Minibinder design against a Methanococcales Tr-type G domain protein

This site on a Tr-type G domain-containing protein from Methanococcales mixes nonpolar side chains with charged ones, across helix, strand and loop. A binder has to cover the oily surface without stripping water from polar groups that it cannot pair. Every structure and every effect on binding below is computed rather than measured.

Target sequence: MVKELKIVVMGSEDVGKTTLMENLIKNVGKVEHNGTTVAIDYGRIEMDDKKFHFFGTPGQERFGFMREIAVEGADYALLVLDATVGLRKVDNDIINLLSTKKIPFSVFINKMDLCNESNAVEIINNLNGLIESLNIVTGSIYRKEGLSEIMDQLKII

Starting minibinder, 64 residues: NEELFEEEFIERNKEKYRKAKDAVRIAKELGDDAEPVKRFLVNFVSVGMSELERRFLERILGAV

Predicted structure:
Amino acid sequence: MVKELKIVVMGSEDVGKTTLMENLIKNVGKVEHNGTTVAIDYGRIEMDDKKFHFFGTPGQERFGFMREIAVEGADYALLVLDATVGLRKVDNDIINLLSTKKIPFSVFINKMDLCNESNAVEIINNLNGLIESLNIVTGSIYRKEGLSEIMDQLKII
Amino acid sequence: NEELFEEEFIERNKEKYRKAKDAVRIAKELGDDAEPVKRFLVNFVSVGMSELERRFLERILGAV
């Protein structure tokens, strides 16, 4: 009866993947957190009649093999970007991988508290040039902005 | 017979286990701590598996 879904949280190092997971899990339900500096974080929430398993993937390029494993098994992905940096090569690789494997995903453009809206517009324009009909959320984990929009997207899976 | 169960389980899941074992081996070759990688793989691969299947996966990855 309970549907179990694997959600992979992806992105380059230091975009806020772990922090995003901690806020999503803390804000929605029972919280389980493994917390390591190198390892993939894991958390679980139950929402309606679904159980979401969140897995944070390593951001470093040398761990690209881990991203392939995670994507092959994922039901949904969250790609986290840093608005102050924009779209990196590793982000393009992740987008191509998700698209090739036909894994549905959303993009969260984090750190809007550190930049202006023109940064986000540029990133969004680049993303729209790559993928049509992409779910994009802008916000700031620090300010708790954008988190509810991400949760709304997960609820309809 | 546990040996027959293990043989059938390994054959049914061999591609998943091969990729998971390769990931652990790669982490060790890079000089990293493999325990976080093993923990991720057990949690990720075992979603939807029985407790027996989960314990077998843990044993397989622990042997790498």
């Amino acid at each position: 009866m309970v549907k179990e879904l694997k959600i992979v949280v992806m992105g380059s190092e230091d975009v806020g993947k772990t922090t995003l997971m901690e806020n999503l899990i803390k804000n929605v339900g029972k919280v389980e957190h493994n917390g390591t500096t190198v390892a993939i974080d894991y958390g679980r929430i139950e929402m309606d009649d679904k159980k979401f398993h969140f897995f944070g993937t390593p951001g470093q390029e040398r761990f690209g093999f881990m991203r392939e494993i995670a994507v092959e098994g994922a039901d949904y992905a969250l790609l986290v970007l840093d608005a102050t940096v924009g779209l990196r090569k590793v982000d393009n690789d992740i987008i191509n991988l998700l698209s090739t494997k036909k894994i549905p995903f959303s993009v969260f453009i984090n750190k809007m508290d550190l930049c202006n809206e023109s940064n986000a517009v540029e990133i969004i324009n680049n993303l729209n040039g790559l993928i049509e009909s992409l779910n994009i959320v802008t916000g700031s984990i620090y300010r708790k902005e954008g988190l509810s929009e991400i949760m709304d997207q997960l609820k309809i899976i | 017979n546990e040996e027959l169960f293990e043989e059938e389980f390994i054959e049914r899941n061999k591609e998943k286990y091969r990729k998971a074992k390769d990931a652990v081996r790669i982490a060790k070759e890079l000089g990293d701590d493999a325990e976080p990688v093993k923990r991720f793989l057990v949690n990720f691969v075992s979603v939807g598996m029985s407790e027996l299947e989960r314990r077998f996966l843990e044993r397989i990855l622990g042997a790498v």

Each step edits the template, meaning the best design so far, and is compared with it. Residues belong to the binder unless marked as the target's.

Step 1. P36→R, in helix 2, is predicted to be equivalent to the template. Neither design has a reliable placement on the target, so there are no contacts to interpret. The template keeps its proline.

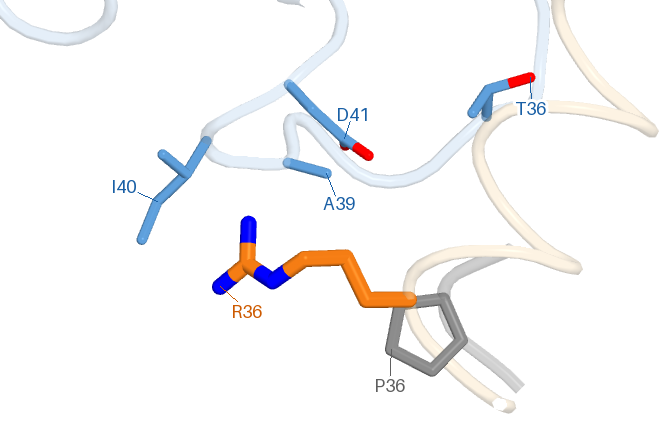
P36→R beside target T36, A39, I40 and D41, with the old side chain gray, the new one orange and target residues blue. Only one of the repeated predictions is pictured each time, with dashes for its possible hydrogen bonds; the text goes by what most predictions agree on, which may be fewer bonds.

Step 2. F44→E weakens the predicted interaction. An aromatic ring in helix 2 gives way to a carboxylate, which is costly to bury. That is only a possible cause, since the binding geometry is uncertain before and after.

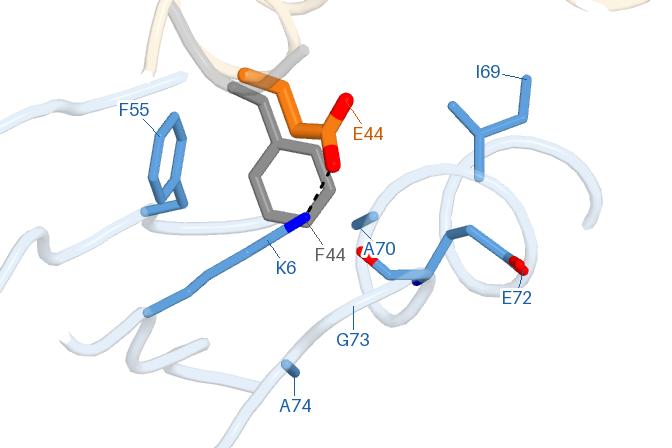
F44→E beside target K6, F55, I69 and E72.

Step 3. With L30→K in helix 1 and F44→N in helix 2, modelled engagement is reduced. Both edits replace nonpolar side chains with polar ones, but the placement remains unsettled and neither can be blamed alone.

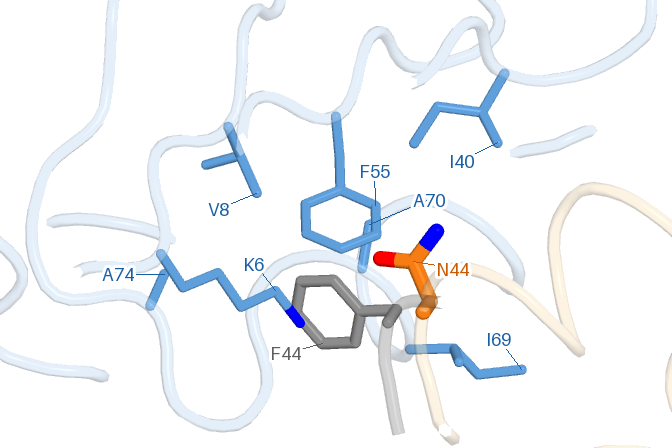
F44→N beside target K6, V8, F55 and I69.

Step 4. The F44→Q variant is expected to bind worse, again without a dependable structure. Glutamine is neutral, which suggests that losing the ring matters even when no charge is added.

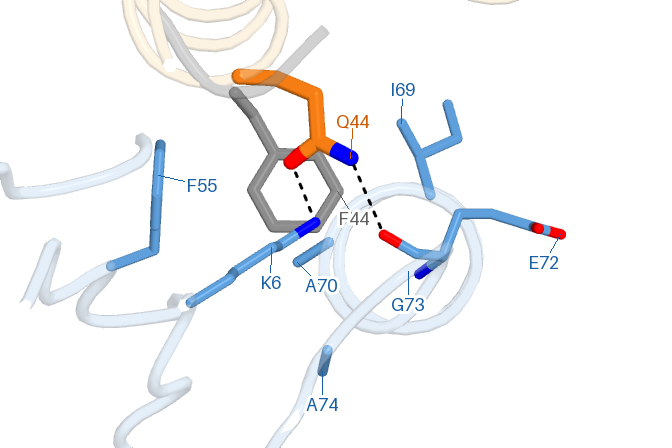
F44→Q beside target F55, I69, A70 and G73.

Step 5. R39→I with F40→M is computed to be worse than the template. Helix 2 loses a positive charge and trades a flat ring for a flexible thioether. No trustworthy contacts are available to explain the drop.

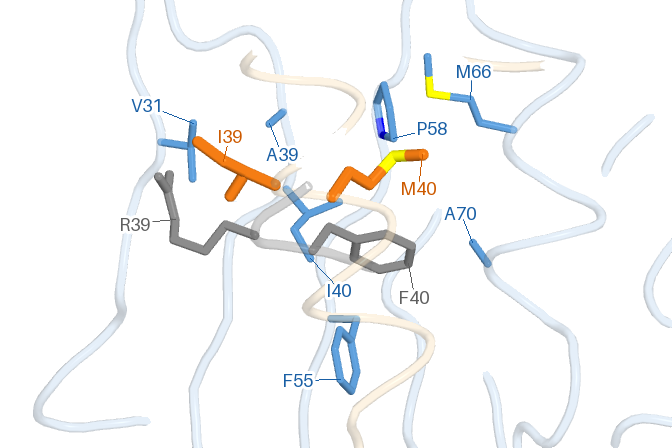
R39→I and F40→M beside target V31, I40, F55 and M66.

Step 6. F40→Y with L41→M leaves the predicted interaction about where it was. These conservative helix 2 edits add a hydroxyl to a ring and swap one nonpolar chain for another. The binder still finds no definite position, and neither edit is kept.

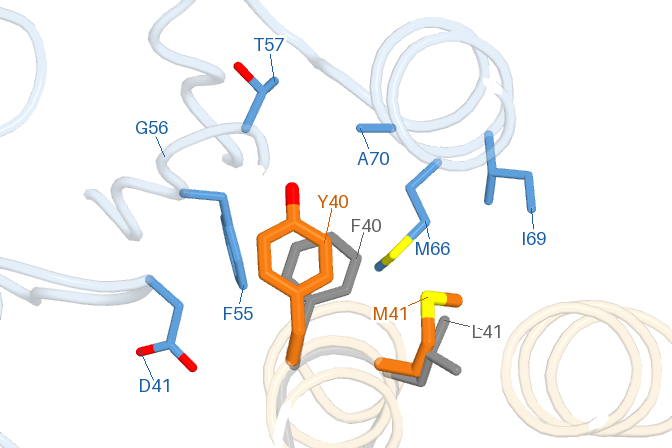
F40→Y and L41→M beside target F55, G56, M66 and I69.

Step 7. After I26→V, modelled engagement is comparable to the template's. Trimming one carbon from this helix 1 side chain leaves the placement unresolved, and the starting design remains the template.

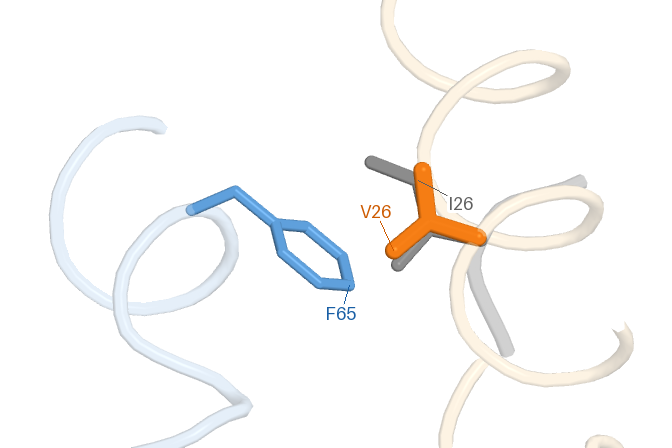
I26→V beside target F65.

Step 8. The F40→W variant is expected to bind far better, and it takes up a well-defined position. W40, in helix 2, lies against target I40, F55, M66 and A70 and hydrogen-bonds to the backbone of target G56. Indole offers a broad nonpolar face plus an NH donor, which probably suits an oily pocket edged with exposed backbone. Phenylalanine has no such donor, and tyrosine holds its own elsewhere on a smaller ring. This variant becomes the template.

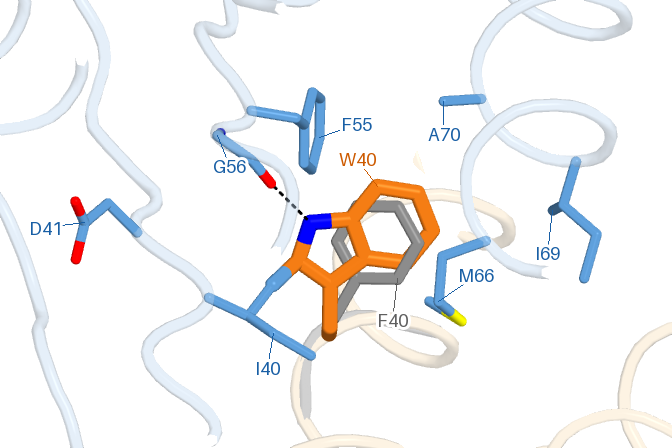
F40→W beside target I40, F55, G56, M66 and A70.

Step 9. I26→P with D32→F is predicted to be far worse than the template. Position 26 still touches target F65, but proline tends to distort a helix. In the loop, D32 pairs with target R62 and rests against target F63, whereas F32 meets target H33 and F63 without the salt bridge. Either edit could account for the loss.

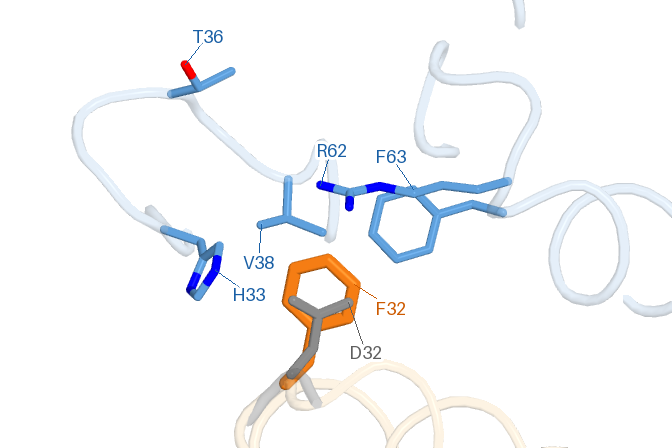
D32→F beside target H33, R62 and F63.

Step 10. F44→S greatly weakens the predicted interaction. In the template, F44 nestles among target K6, V8, F55, I69, A70 and G73, and makes a backbone hydrogen bond to that lysine. With serine the binder loses its defined position, probably because a small hydroxyl group cannot fill this largely nonpolar space between strands and helix.

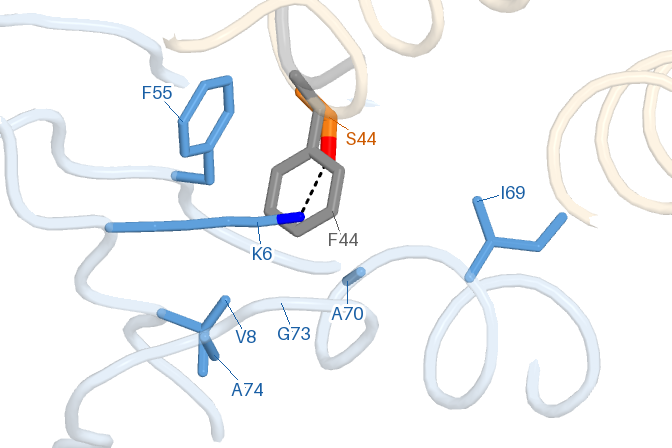
F44→S beside target K6, V8, F55, I69 and A70.

Step 11. With L41→Y and F44→L, modelled engagement is reduced. Position 41 touches target I69 either way. L44 retains target F55 and I69 but loses the ring's other partners and the backbone hydrogen bond. Nonpolar character alone seems insufficient here, although the tyrosine may share the blame.

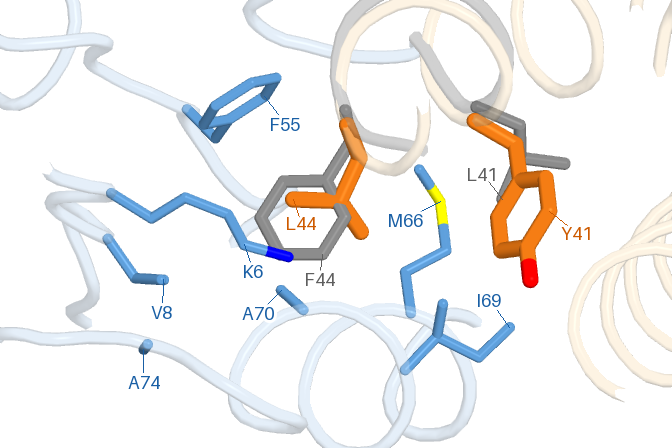
L41→Y and F44→L beside target K6, F55, I69 and A70.

Step 12. The A23→F variant is expected to bind far worse. A23 brings helix 1 against target F65, and with phenylalanine there the binder can no longer be placed reliably. The likely reason is crowding, with a ring forced into a gap that suits a methyl group.

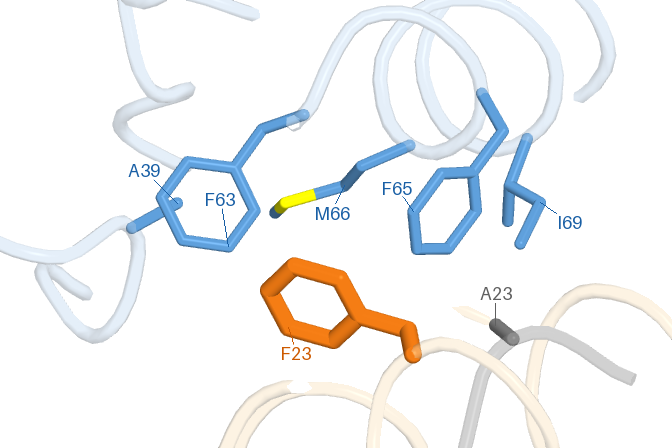
A23→F beside target F63, F65, M66 and I69.

Step 13. D33→F with P36→W is computed to be equivalent to the template. Loop residue D33 has no steady partner, and P36 only grazes target V38. F33 reaches target V31, H33, V38, R62 and F63, while W36 meets target V31, A39, I40, P58 and M66. L30 and V37 also gain contact with target F65, but D32 loses target R62 and F63. Gains and losses may cancel, and the edits are not kept.

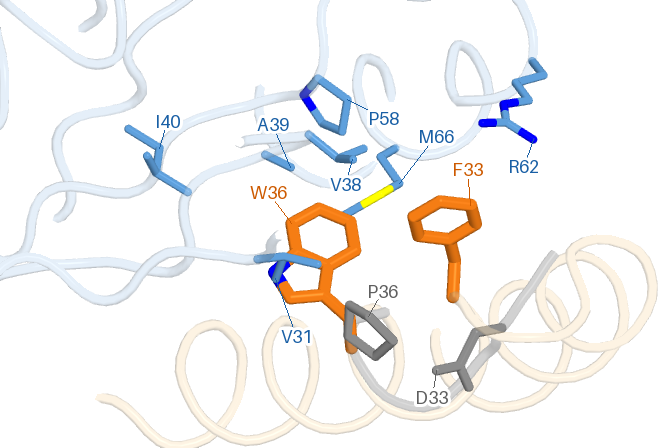
D33→F and P36→W beside target V31, V38, P58 and R62.

Step 14. F44→R greatly weakens the predicted interaction, and the placement becomes uncertain. Arginine is large, but it would presumably bring a positive charge into the ring's nonpolar seat, close to target K6.

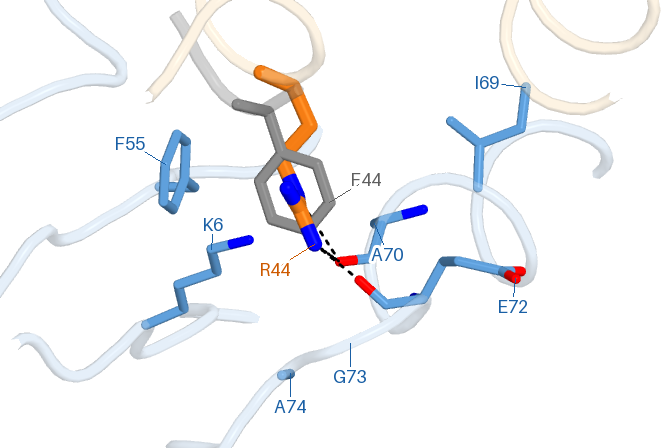
F44→R beside target K6, F55, I69 and E72.

Step 15. After V37→D, modelled engagement is sharply reduced. V37, in helix 2, leans on target M66, while the aspartate variant has no settled position. A carboxylate on so short a side chain probably offers the methionine little to pack against and is costly to dehydrate.

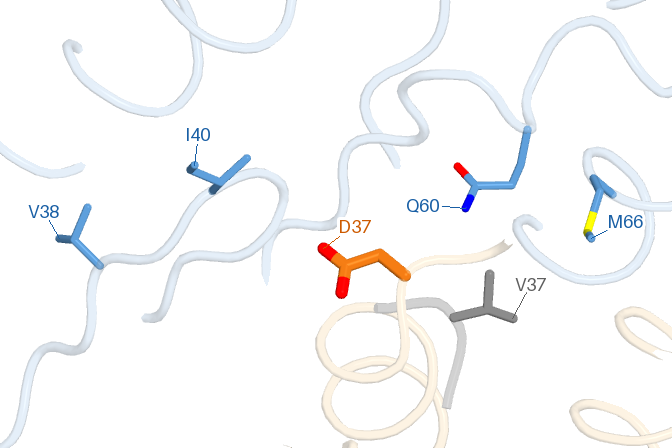
V37→D beside target V38, I40, Q60 and M66.

Step 16. The variant with Y17→I and P36→R is expected to bind better. Position 17, in helix 1, has no steady target contact before or after. R36 replaces proline's glancing contact with a salt bridge to target D41, and N43 comes to rest on target F55. The bridge is a plausible cause, and may need a binder that is already seated, since P36→R made little difference in step 1. A contribution from I17 cannot be excluded. Both edits enter the template.

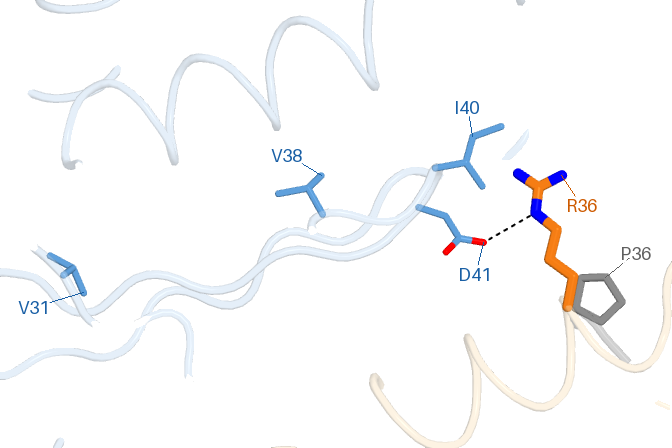
P36→R beside target V31, V38, I40 and D41.

Step 17. A27→L with G48→H is predicted to be worse than the template. In helix 1, A27 just brushes target F65, while L27 presses on target F63 and F65. Loop residue H48 makes fuller contact with target E4 than glycine does. These added contacts do not explain the decline.

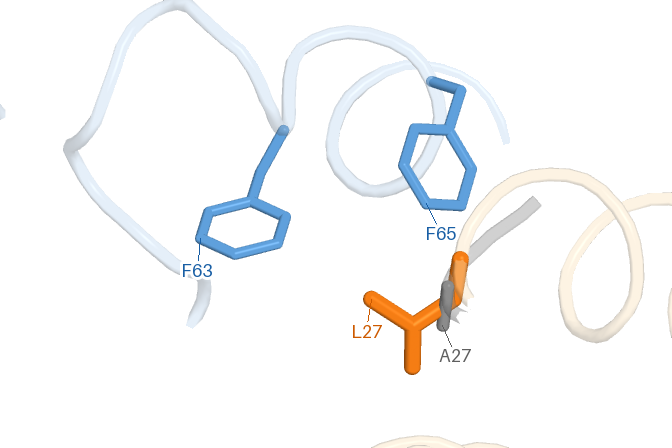
A27→L beside target F63 and F65.

Step 18. V37→R strengthens the predicted interaction and is kept. Like valine, R37 lies against target M66. Unlike aspartate, it has a long hydrocarbon stem, which can probably do the packing while the charge stays in water. Elsewhere L30 gains contact with target F65 and D32 loses its salt bridge to target R62, so a small shift of the binder may contribute.

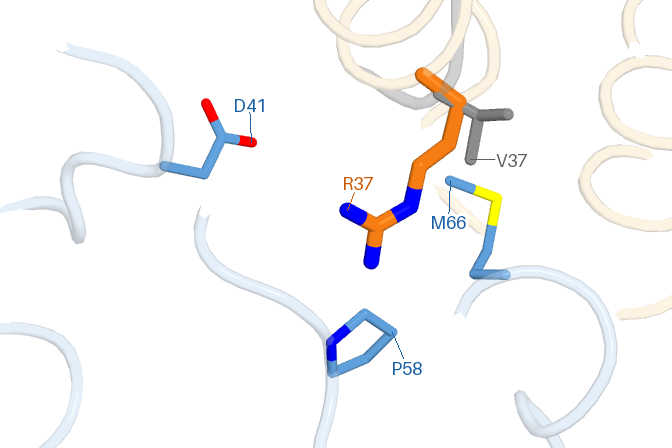
V37→R beside target D41, P58 and M66.

The best design overall is the step 18 variant, carrying Y17→I, P36→R, V37→R and F40→W. It is predicted to bind far better than the start, with a confidently modelled interface.

Final sequence: NEELFEEEFIERNKEKIRKAKDAVRIAKELGDDAERRKRWLVNFVSVGMSELERRFLERILGAV

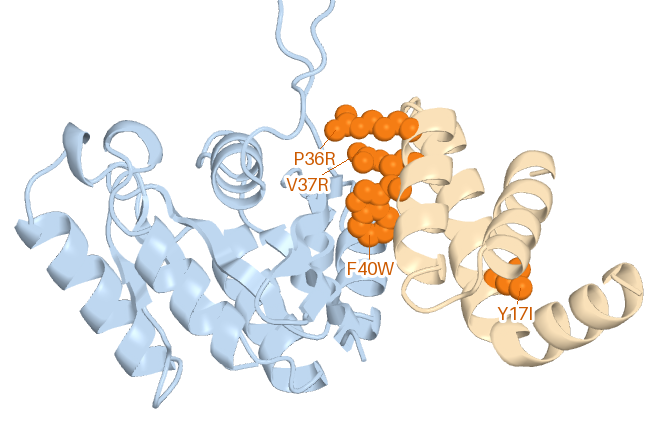
The final complex, with the target pale blue, the binder pale orange and side chains that differ from the start as orange spheres.

The predictions favor a binder anchored by two aromatic residues on helix 2. Position 40 does best with tryptophan, which in the final design lies against target D41, F55, M66 and A70 and hydrogen-bonds to the target backbone at D41 and G56. Position 44 does best with phenylalanine, set among target K6, F55, I69, A70 and G73. Nearby, the favored design has arginine at 36 to pair with target D41, and at 37 to lie along target M66.

Helix 1 covers target F65 with a small A23 and the aliphatic I26 and L30. Around the edge, K19 pairs with target E72, D32 touches target F63, L41 meets target I69, and N43 and V47 rest on the strands around target F55, though no step isolates these edge positions.

The predictions disfavor polar or charged replacements for F44, a bulky ring at 23 and aspartate at 37. Leucine at 44 and proline at 26 are suspect, but appear only alongside other edits. Extra contact alone is a poor guide, since the larger side chains in steps 13 and 17 touch more of the target without improving predicted binding.